Mutations in an antibody Fv modelled against a bacterial mRNA interferase

An aspartate just past two consecutive prolines, at the start of a short helix, marked the site addressed on the target, a bacterial mRNA interferase. The site also took in a neighbouring strand and a glycine-containing loop. All structures and binding outcomes here were computed, and none was measured.

Target sequence: MKRGDVYWINFDPPRGRRPTVVIQNDIGNEVSGTIIVAIITTALRGKSYPTDVVLPDGILPQKNSRVLAGTIITIKKEDLGDYETSLPPDIMEQIDSALRVSLALDD

Starting Fv sequence: VH: EVQLVESGGGLVQPGGSLRLSCSASGFTFDNYKMHWVRQVPGKGLVWISFTNSDDDYIAYADSVRGRFIISRDNAKNTLYLEMNNLRGEDTAVYYCARLDPHDHDWGQGTLVTVSS VL: DIQLTQSPDSLAVSLGERATINCKSSQSLQLPGSKYSLLNWYQQRPGQPPRLLIHWASERTSGVPDRFSGSGFGTDFTLTITSLQAEDVAIYYCQQEYRGRLTFGQGTKLEIK

Predicted complex (target, then binder):
């Protein structure tokens, strides 16, 4: 697995089965037993956050997906489900910017 | 070492049925979307179907929709393709595959011949 | 399903020269707001399973030599192989993955002249 890969994870209810993007660096992805991910959701709720990154249609089976840079989770590698796809570099740059805002980096 | 071994191919009459199996080893089968792809000898690859790890999100190529059924048994690390109402154009080598860009693996294939 | 049409069906090129393979999609594979398209290139050497060469139309996968490059936008894509080597004899396929569904082009057979 590489940074920018999207995997499905089965979370406990009410979250359930959701896609996630790997945001951990690739050295950690290789050597660690855990992976850091950001949640992807399809919910078009009335409330959105500046750190949400809207994914373009076509990259995932579902429409209206967004990466939640404010919802960062560490999981065990063994708990990853299916690989779905990988996000291209320019979309990952948008996610990187959103993570910097979310985590107050470079401020 | 990752191994994907297809079986169940053979000669069948038009309108007949076959069930292909793919035995997987060397990786955590339950974590991967699995695919069937076919290739007429000397011709190109044609994607047939996938199923996700939980067998609850499935897609088919238009040419086989309604005739072929993909399934998996995660307890046995086995992928299946039930092929019904077979036609001459279904004659091909059938591969099972894991098409993750980082974990890209294909079996050696099993030949299906549809002939009267 | 999205149809992919490759040209030419076969190609003979001298060692050390350039090979060009085209792929046309029945609909746009462009990701809105991105420079990338959901089009991949595969190599299948004789007697071997296919190998992924190019992801997102233009990004070489790990271990793929620099002589392989992909370009294109929307519906029209090109695989270029410079400095052709004997090991590059293969069938080359374009493949799309729009919304997680896959199709392959019919393939282009590359031979040494």
């Amino acid at each position: 697995m590489k940074r920018g890969d999207v995997y499905w994870i089965n979370f406990d209810p009410p979250r359930g089965r959701r896609p996630t993007v790997v945001i951990q660096n690739d050295i950690g992805n290789e050597v660690s037993g855990t992976i850091i991910v950001a949640i992807i959701t399809t919910a078009l709720r009335g409330k959105s956050y500046p750190t949400d990154v809207v994914l373009p249609d076509g990259i995932l089976p579902q429409k209206n997906s967004r990466v939640l840079a404010g919802t960062i989770i560490t999981i065990k590698k063994e708990d990853l489900g299916d690989y779905e796809t990988s996000l291209p570099p320019d979309i990952m740059e948008q996610i990187d910017s959103a993570l910097r805002v979310s985590l107050a980096l470079d401020d | 070492e990752v191994q994907l071994v297809e079986s169940g191919g053979g000669l069948v009459q038009p309108g007949g049925s076959l069930r292909l199996s793919c035995s997987a080893s060397g990786f955590t089968f339950d974590n991967y979307k699995m695919h069937w792809v076919r290739q007429v000898p000397g011709k190109g690859l044609v994607w047939i179907s996938f199923t996700n790890s939980d067998d609850d999100y499935i897609a088919y190529a238009d040419s086989v929709r309604g005739r072929f059924i993909i399934s998996r048994d995660n307890a046995k690390n086995t992928l299946y393709l039930e092929m019904n109402n077979l036609r001459g154009e279904d004659t091909a080598v059938y591969y099972c595959a894991r098409l993750d860009p980082h974990d890209h693996d294909w079996g050696q294939g099993t030949l299906v011949t549809v002939s009267s | 399903d999205i149809q992919l049409t490759q040209s030419p069906d076969s190609l003979a090129v001298s060692l050390g020269e350039r090979a060009t393979i085209n792929c046309k999609s029945s609909q746009s594979l462009q990701l809105p707001g991105s420079k990338y398209s959901l089009l991949n290139w595969y190599q299948q050497r004789p007697g071997q399973p296919p190998r992924l060469l190019i992801h997102w139309a233009s990004e070489r996968t790990s271990g793929v030599p620099d002589r392989f490059s992909g370009s294109g936008f929307g519906t029209d894509f090109t695989l270029t192989i410079t400095s052709l080597q004997a090991e590059d004899v293969a069938i080359y396929y374009c493949q799309q993955e729009y919304r997680g569904r896959l199709t392959f082009g019919q393939g282009t057979k590359l031979e040494i002249k």

Residues were numbered sequentially along each chain. Binder residues carry the label VH or VL, and all others belong to the target. In the starting model, VL lay over the Pro56–Ile59 loop and the Ser86–Asp90 segment, while VH faced Asp82–Glu84 and Arg17. Each candidate was built on and compared with the working design, the best obtained up to that point.

The predicted effect of VL Ser34→Asn was to reduce binding greatly. The serine, in CDR-L1, had hydrogen-bonded to target Asp90, and the asparagine variant could not be placed on the target with confidence. Asparagine can also donate hydrogen bonds, so the site may have required the short reach of the serine hydroxyl. The starting design was kept.

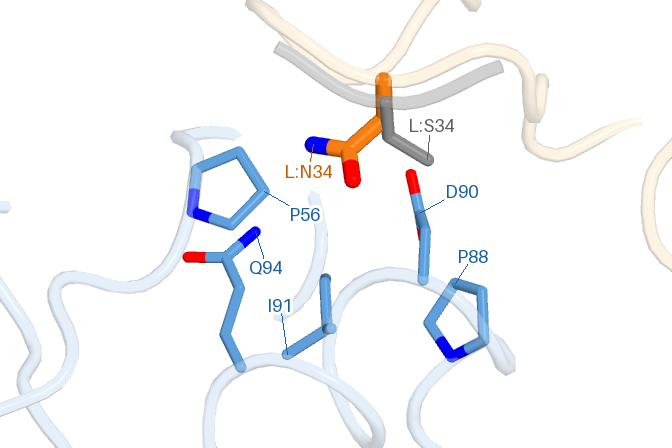
VL Ser34→Asn near target Asp90 and Ile91, with the old side chain in gray, the new one in orange and target residues in blue. Throughout, dashed lines are the polar contacts of just the one model drawn; the discussion ignores those that don't recur across predictions.

Adding VH Ser53→Pro + VL Leu31→Met + VL Ser34→Thr + VL Arg99→Asn was expected to make binding much weaker. VH Ser53 had hydrogen-bonded to target Asp82, VL Leu31 had rested on Pro56, Ile59 and Pro88, VL Ser34 had engaged Asp90, and VL Arg99 had bonded to the Gly58 and Pro61 backbone. No reliable complex emerged, so the fault could not be localized, and the set was discarded.

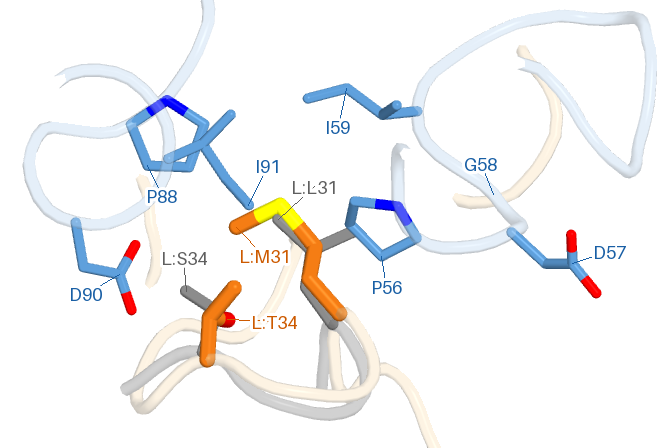
VL Leu31→Met and VL Ser34→Thr near target Pro56, Ile59, Pro88 and Asp90.

The VH Tyr57→Pro variant was predicted to bind the target worse. The CDR-H2 tyrosine had lain against target Pro61, whereas proline made no persistent contact, although VH Asn52 now met Asp82. Proline's constraint on the backbone may have mattered as much as the missing aromatic ring. The mutation was dropped.

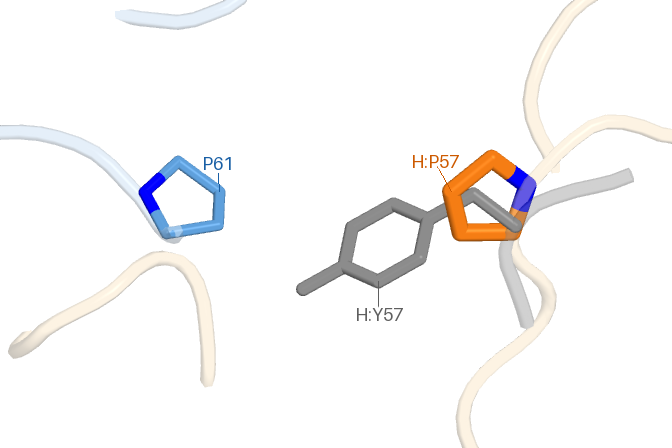
VH Tyr57→Pro beside target Pro61.

With VL Trp56→Leu in place, the modelled binder held the target far more loosely. This CDR-L2 tryptophan had covered target Ser86, Leu87, Pro88 and Pro89, and without it the binding position became uncertain. Proline rings stack well on aromatic faces, and leucine probably offered too little flat surface. Tryptophan was retained.

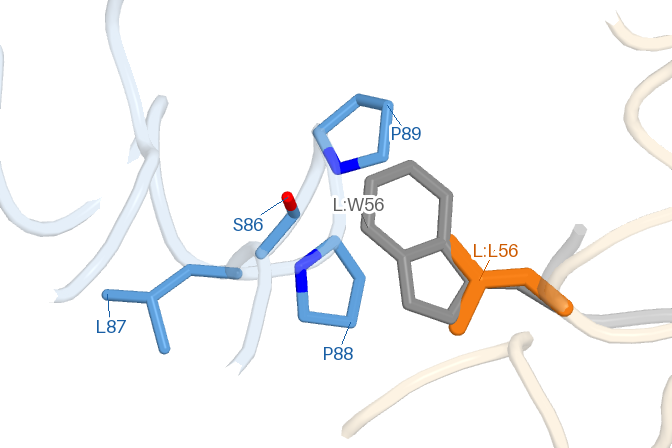
VL Trp56→Leu beside target Ser86, Leu87, Pro88 and Pro89.

The computed outcome of VH Asp100→Gly for engagement of the target was an improvement. The CDR-H3 aspartate had pressed against target Tyr83, while glycine made no lasting contact. Elsewhere, VH His102 lost its hydrogen bond to Asp5, and VH Asn31 gained bonds to the backbone of Leu80 and Gly81. Removing a carboxylate near an acidic stretch of the target may have let VH settle more favorably. This candidate became the working design.

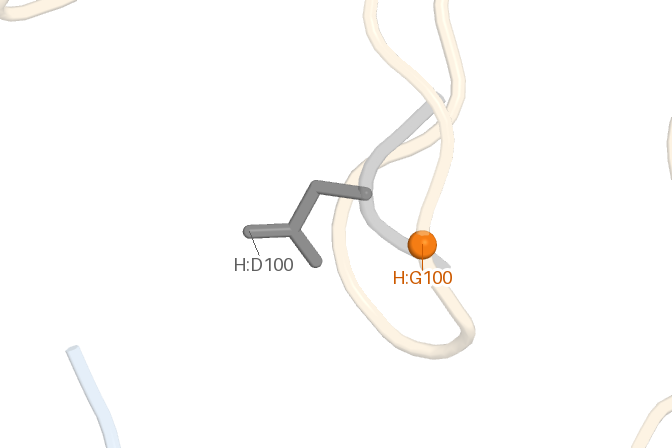
VH Asp100→Gly, with the old binder laid onto the new pose and no target residue close enough to be drawn.

For VH Asn31→Tyr + VH Tyr57→Thr + VL Tyr36→Phe + VL Tyr98→Ser, predicted affinity fell sharply. VH Tyr31 exchanged the asparagine's bonds to target Leu80 and Gly81 for a bond to the Lys77 backbone and packing on Met1, Tyr7 and Leu80. VL Phe36 preserved the tyrosine's contacts with Pro88–Asp90. However, VH Thr57 lost touch with Pro61, VL Ser98 with Asp57 and Gly58, and the unchanged VL Leu38 with Gly58 and Ile59. Uncovering that loop was a plausible cause, though no mutation was isolated. None was kept.

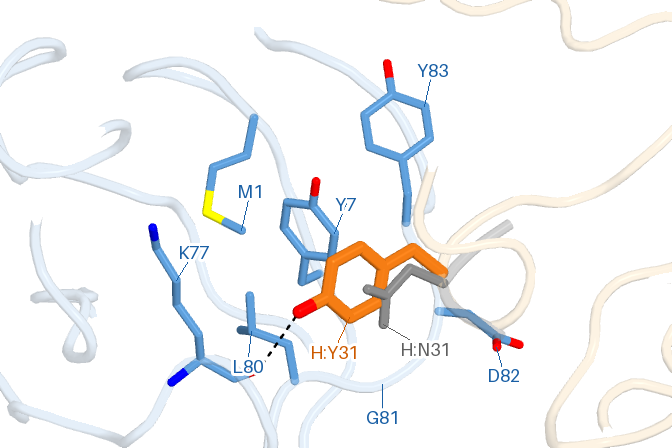
VH Asn31→Tyr near target Met1, Tyr7, Lys77, Leu80 and Tyr83.

The predicted effect of VH Asn31→Lys + VH Asp56→Thr + VL Glu97→Asp + VL Tyr98→Trp was to improve binding. VH Lys31, in CDR-H1, bonded to the backbone of target Glu78 and Leu80 and kept the main-chain bond to Tyr83. VL Trp98, in CDR-L3, covered Asp57 and Gly58 as tyrosine had, and VL Arg99 gained a salt bridge to Asp57 while losing its bond to Pro61. VH position 56 stayed off the target, and VL position 97 still only grazed Gly58. A more positive binder may have suited this acidic surface, but credit could not be divided. All four mutations were carried forward.

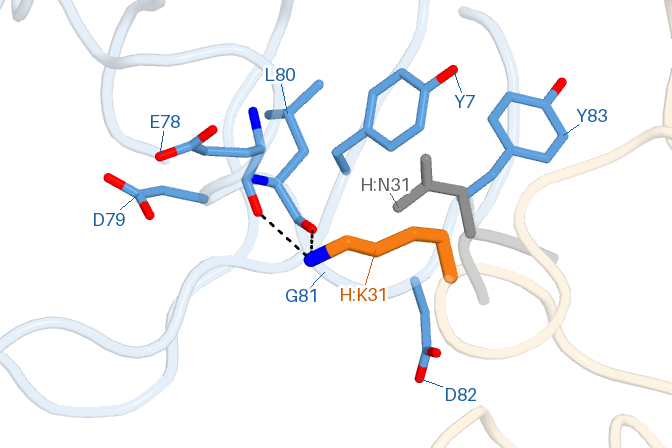
VH Asn31→Lys near target Glu78, Leu80, Gly81 and Tyr83.

Adding VH Ser53→Gly + VL Pro32→Val + VL Ser58→Ile + VL Arg99→Gly was expected to make binding tighter. VH Gly53 gave up the serine's hydrogen bonds to target Asp82, VL Val32 only brushed Pro56 where proline had packed, and VL position 58 remained out of contact. VL Gly99 kept the main-chain bond to Gly58, shedding both the arginine's salt bridge to Asp57 and its like-charge approach to Lys63. VH Asp54 regained a salt bridge to Arg17, albeit close to Asp82, and VH Lys31 shifted a bond from Glu78 to Gly81. Relief of repulsion at Lys63 may have helped, but the contacts did not clearly explain the gain. The set entered the working design.

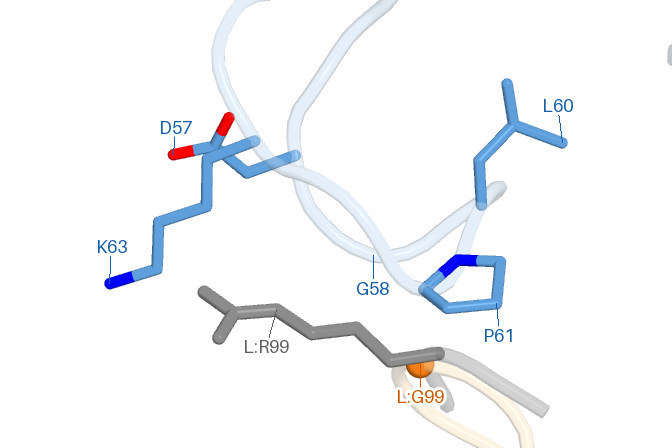
VL Arg99→Gly near target Asp57, Gly58, Pro61 and Lys63.

The VH Asp30→Ser + VH His102→Phe + VL Lys35→Arg + VL Gly99→Asp variant was predicted to bind about as well. VL positions 35 and 99 kept their bonds to target Asp90 and Gly58, which used the binder's main chain and so presumably tolerated new side chains. VH Phe102 packed on Ser86, which histidine had only skimmed, and VH position 30 remained marginal to Asp82. The working design was unchanged.

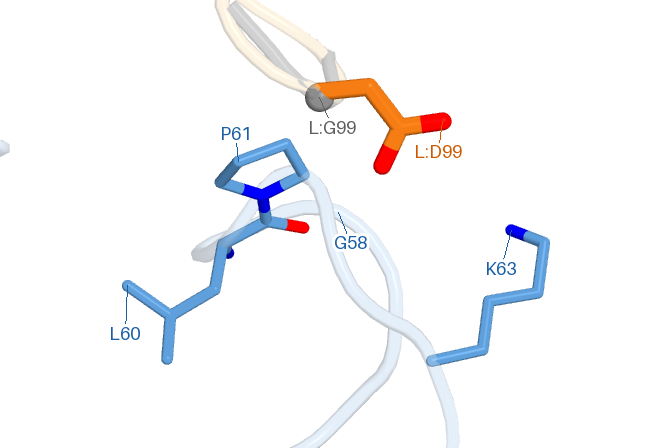
VL Gly99→Asp near target Gly58, Pro61 and Lys63.

With VH Tyr32→Val + VH Gly53→Arg + VH Pro101→Tyr + VL Leu31→Val in place, the modelled binder held the target more loosely. VH Arg53 reached target Leu80–Asp82, VH Tyr101 added a main-chain bond to Tyr83, and VL Val31 added contact with Ile91. Against this, VH Val32 lost the tyrosine's packing on Tyr83, and the salt bridge from VH Asp54 to Arg17 disappeared. The new contacts apparently did not compensate, and the candidate was set aside.

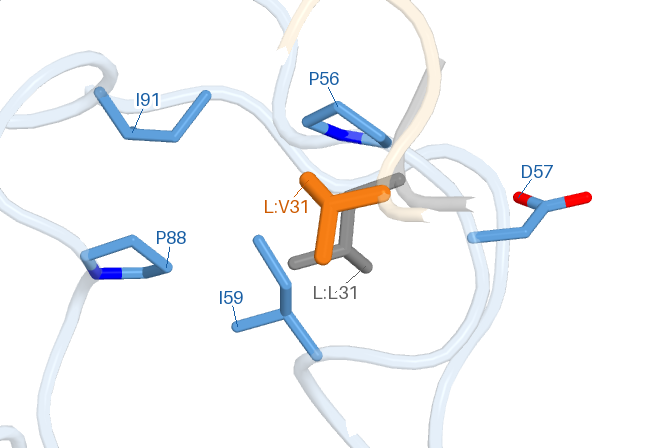
VL Leu31→Val near target Pro56, Ile59 and Ile91.

The computed outcome of VH Tyr32→Ile + VH Lys33→Asn + VL Ser34→Thr + VL Asp97→Asn was a loss of engagement. VH Ile32 still packed on target Tyr83, and VL position 97 stayed peripheral. VH Asn33 could not reproduce the lysine's salt bridge to Glu84, and VL Thr34 touched Asp90 without the serine's hydrogen bond. The bridge to Arg17 also lapsed. These polar losses probably contributed, in unknown proportions, and the set was not kept.

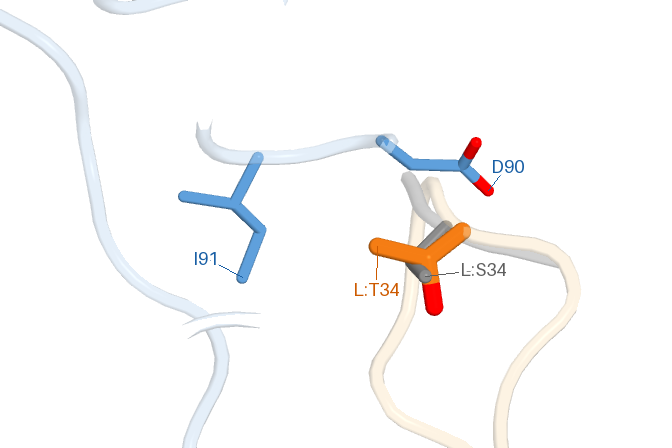
VL Ser34→Thr beside target Asp90 and Ile91.

For VH Tyr32→Ile + VL Leu31→Val + VL Ser34→Leu + VL Leu38→Ala, predicted affinity dropped steeply. VH Tyr32 had met target Tyr83, VL Leu31 and VL Leu38 had flanked Ile59, and VL Ser34 had bonded to Asp90. The variant gave no dependable model of the complex. Removing the hydroxyl while shortening both leucines may have undermined CDR-L1 as a whole. The working design stood.

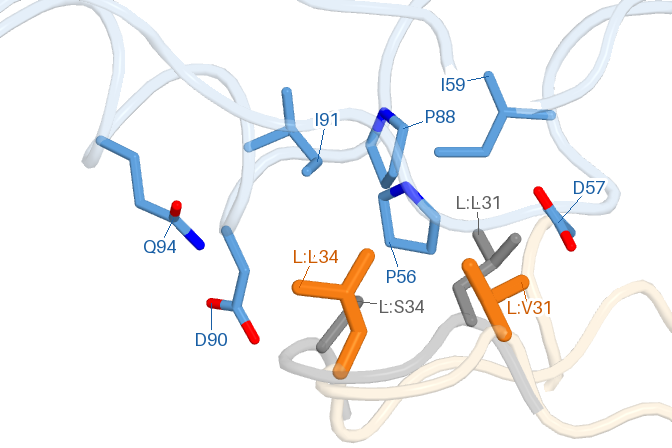
VL Leu31→Val and VL Ser34→Leu near target Pro56, Ile59, Asp90 and Ile91.

VH His102→Tyr did essentially nothing to predicted binding. Histidine had made only glancing contact with target Asp5 and Ser86, and tyrosine packed on Ser86. As with phenylalanine earlier, a larger ring against this small polar residue seemed to add little. Histidine was retained.

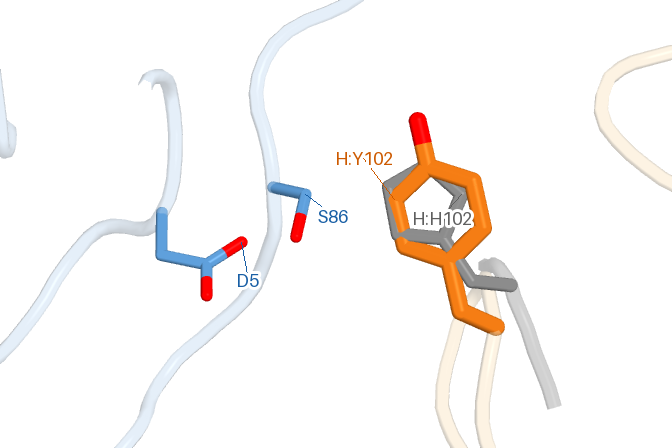
VH His102→Tyr near target Asp5 and Ser86.

Adding VH Asp54→Ser + VH His102→Tyr + VH His104→Asn + VL Trp98→Tyr was expected to leave binding about the same. VH Ser54 traded the salt bridge to target Arg17 for hydrogen bonds to Asp82, removing a like-charge pairing. VL Tyr98 still covered Asp57 and Gly58 and bonded to the Asp57 backbone. VH Tyr102 again met Ser86, VH position 104 stayed clear of the target, and VH Lys31 lost its bond to Gly81. Gains and losses may have balanced, and the set was not adopted.

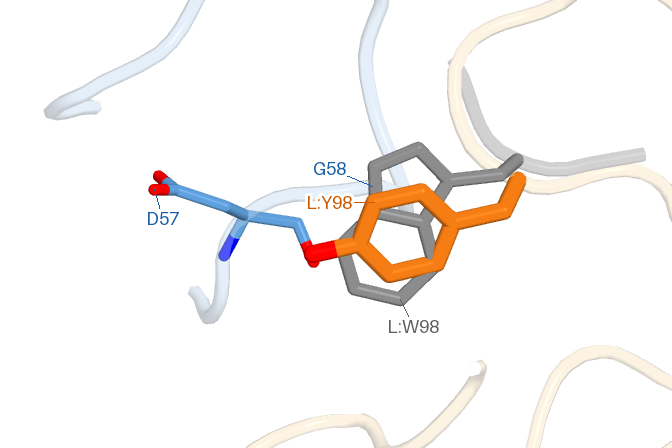
VL Trp98→Tyr beside target Asp57 and Gly58.

The VL Gln30→His variant was predicted to bind about equally well. Neither side chain made sustained contact with the target, which probably explained the indifference of this CDR-L1 position. Glutamine was kept.

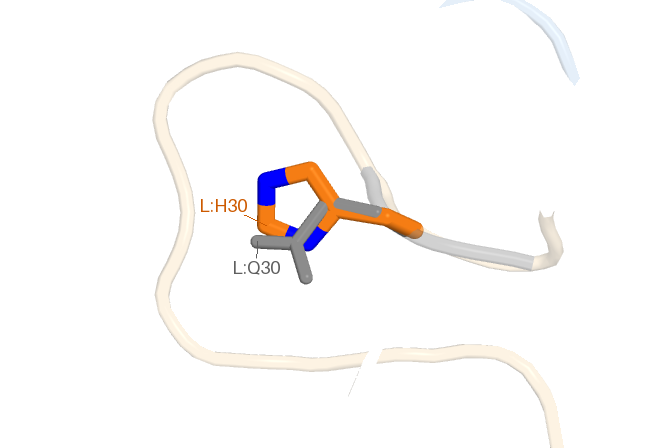
VL Gln30→His, with no target residue close enough to be drawn.

With VH Asp54→Ser + VH Tyr57→Asp + VH Pro101→Val + VL Asp97→Gly in place, the modelled binder held the target much as before. VH Ser54 again exchanged target Arg17 for Asp82, and VH Lys31 again lost its bond to Gly81. VH Val101 kept the proline's contact with Ser86, adding Thr85 and a main-chain bond to Tyr83. VH Tyr57 no longer touched the target in the working design, nor did its replacement, and VL position 97 remained marginal. The candidate was not carried forward.

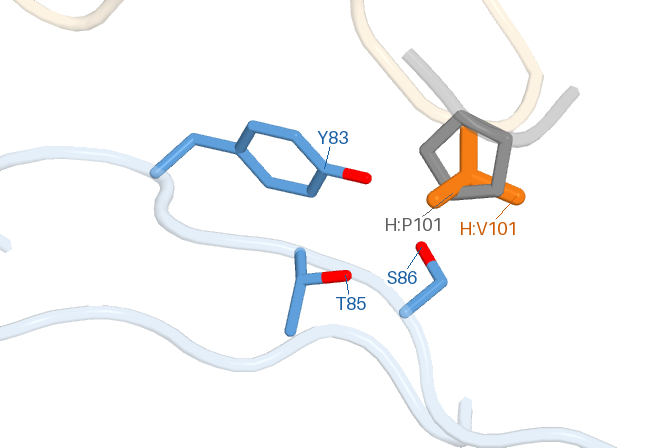
VH Pro101→Val near target Tyr83, Thr85 and Ser86.

The best design overall was therefore the eighth candidate, predicted to bind far better than the start through a confidently modelled interface. It carried VH Asn31→Lys + Ser53→Gly + Asp56→Thr + Asp100→Gly and VL Pro32→Val + Ser58→Ile + Glu97→Asp + Tyr98→Trp + Arg99→Gly.

Final Fv sequence: VH: EVQLVESGGGLVQPGGSLRLSCSASGFTFDKYKMHWVRQVPGKGLVWISFTNGDDTYIAYADSVRGRFIISRDNAKNTLYLEMNNLRGEDTAVYYCARLGPHDHDWGQGTLVTVSS VL: DIQLTQSPDSLAVSLGERATINCKSSQSLQLVGSKYSLLNWYQQRPGQPPRLLIHWAIERTSGVPDRFSGSGFGTDFTLTITSLQAEDVAIYYCQQDWGGRLTFGQGTKLEIK

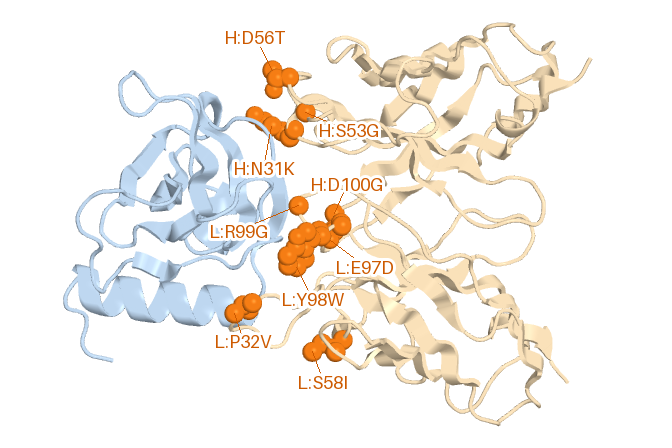
The final complex, with the target in pale blue, the binder in pale orange and side chains that differ from the start as orange spheres.

The predictions most directly favored a small hydroxyl at VL Ser34 for target Asp90, a broad aromatic face at VL Trp56 over Leu87–Pro89, and glycine rather than aspartate at VH position 100. Less directly, they favored aromatics at VL positions 36 and 98, leucines at VL positions 31 and 38 around Ile59, VH Tyr32 against Tyr83, VH Lys33 paired with Glu84, and VH Lys31 bonded to the Leu80–Gly81 backbone. VL positions 35 and 99 appeared to act through their main chain, and VH positions 54 and 102 accepted alternatives. The predictions argued against enlarging VL Ser34, shrinking VL Trp56, placing proline at VH position 57, or thinning the cover over the target's Asp57–Ile59 loop.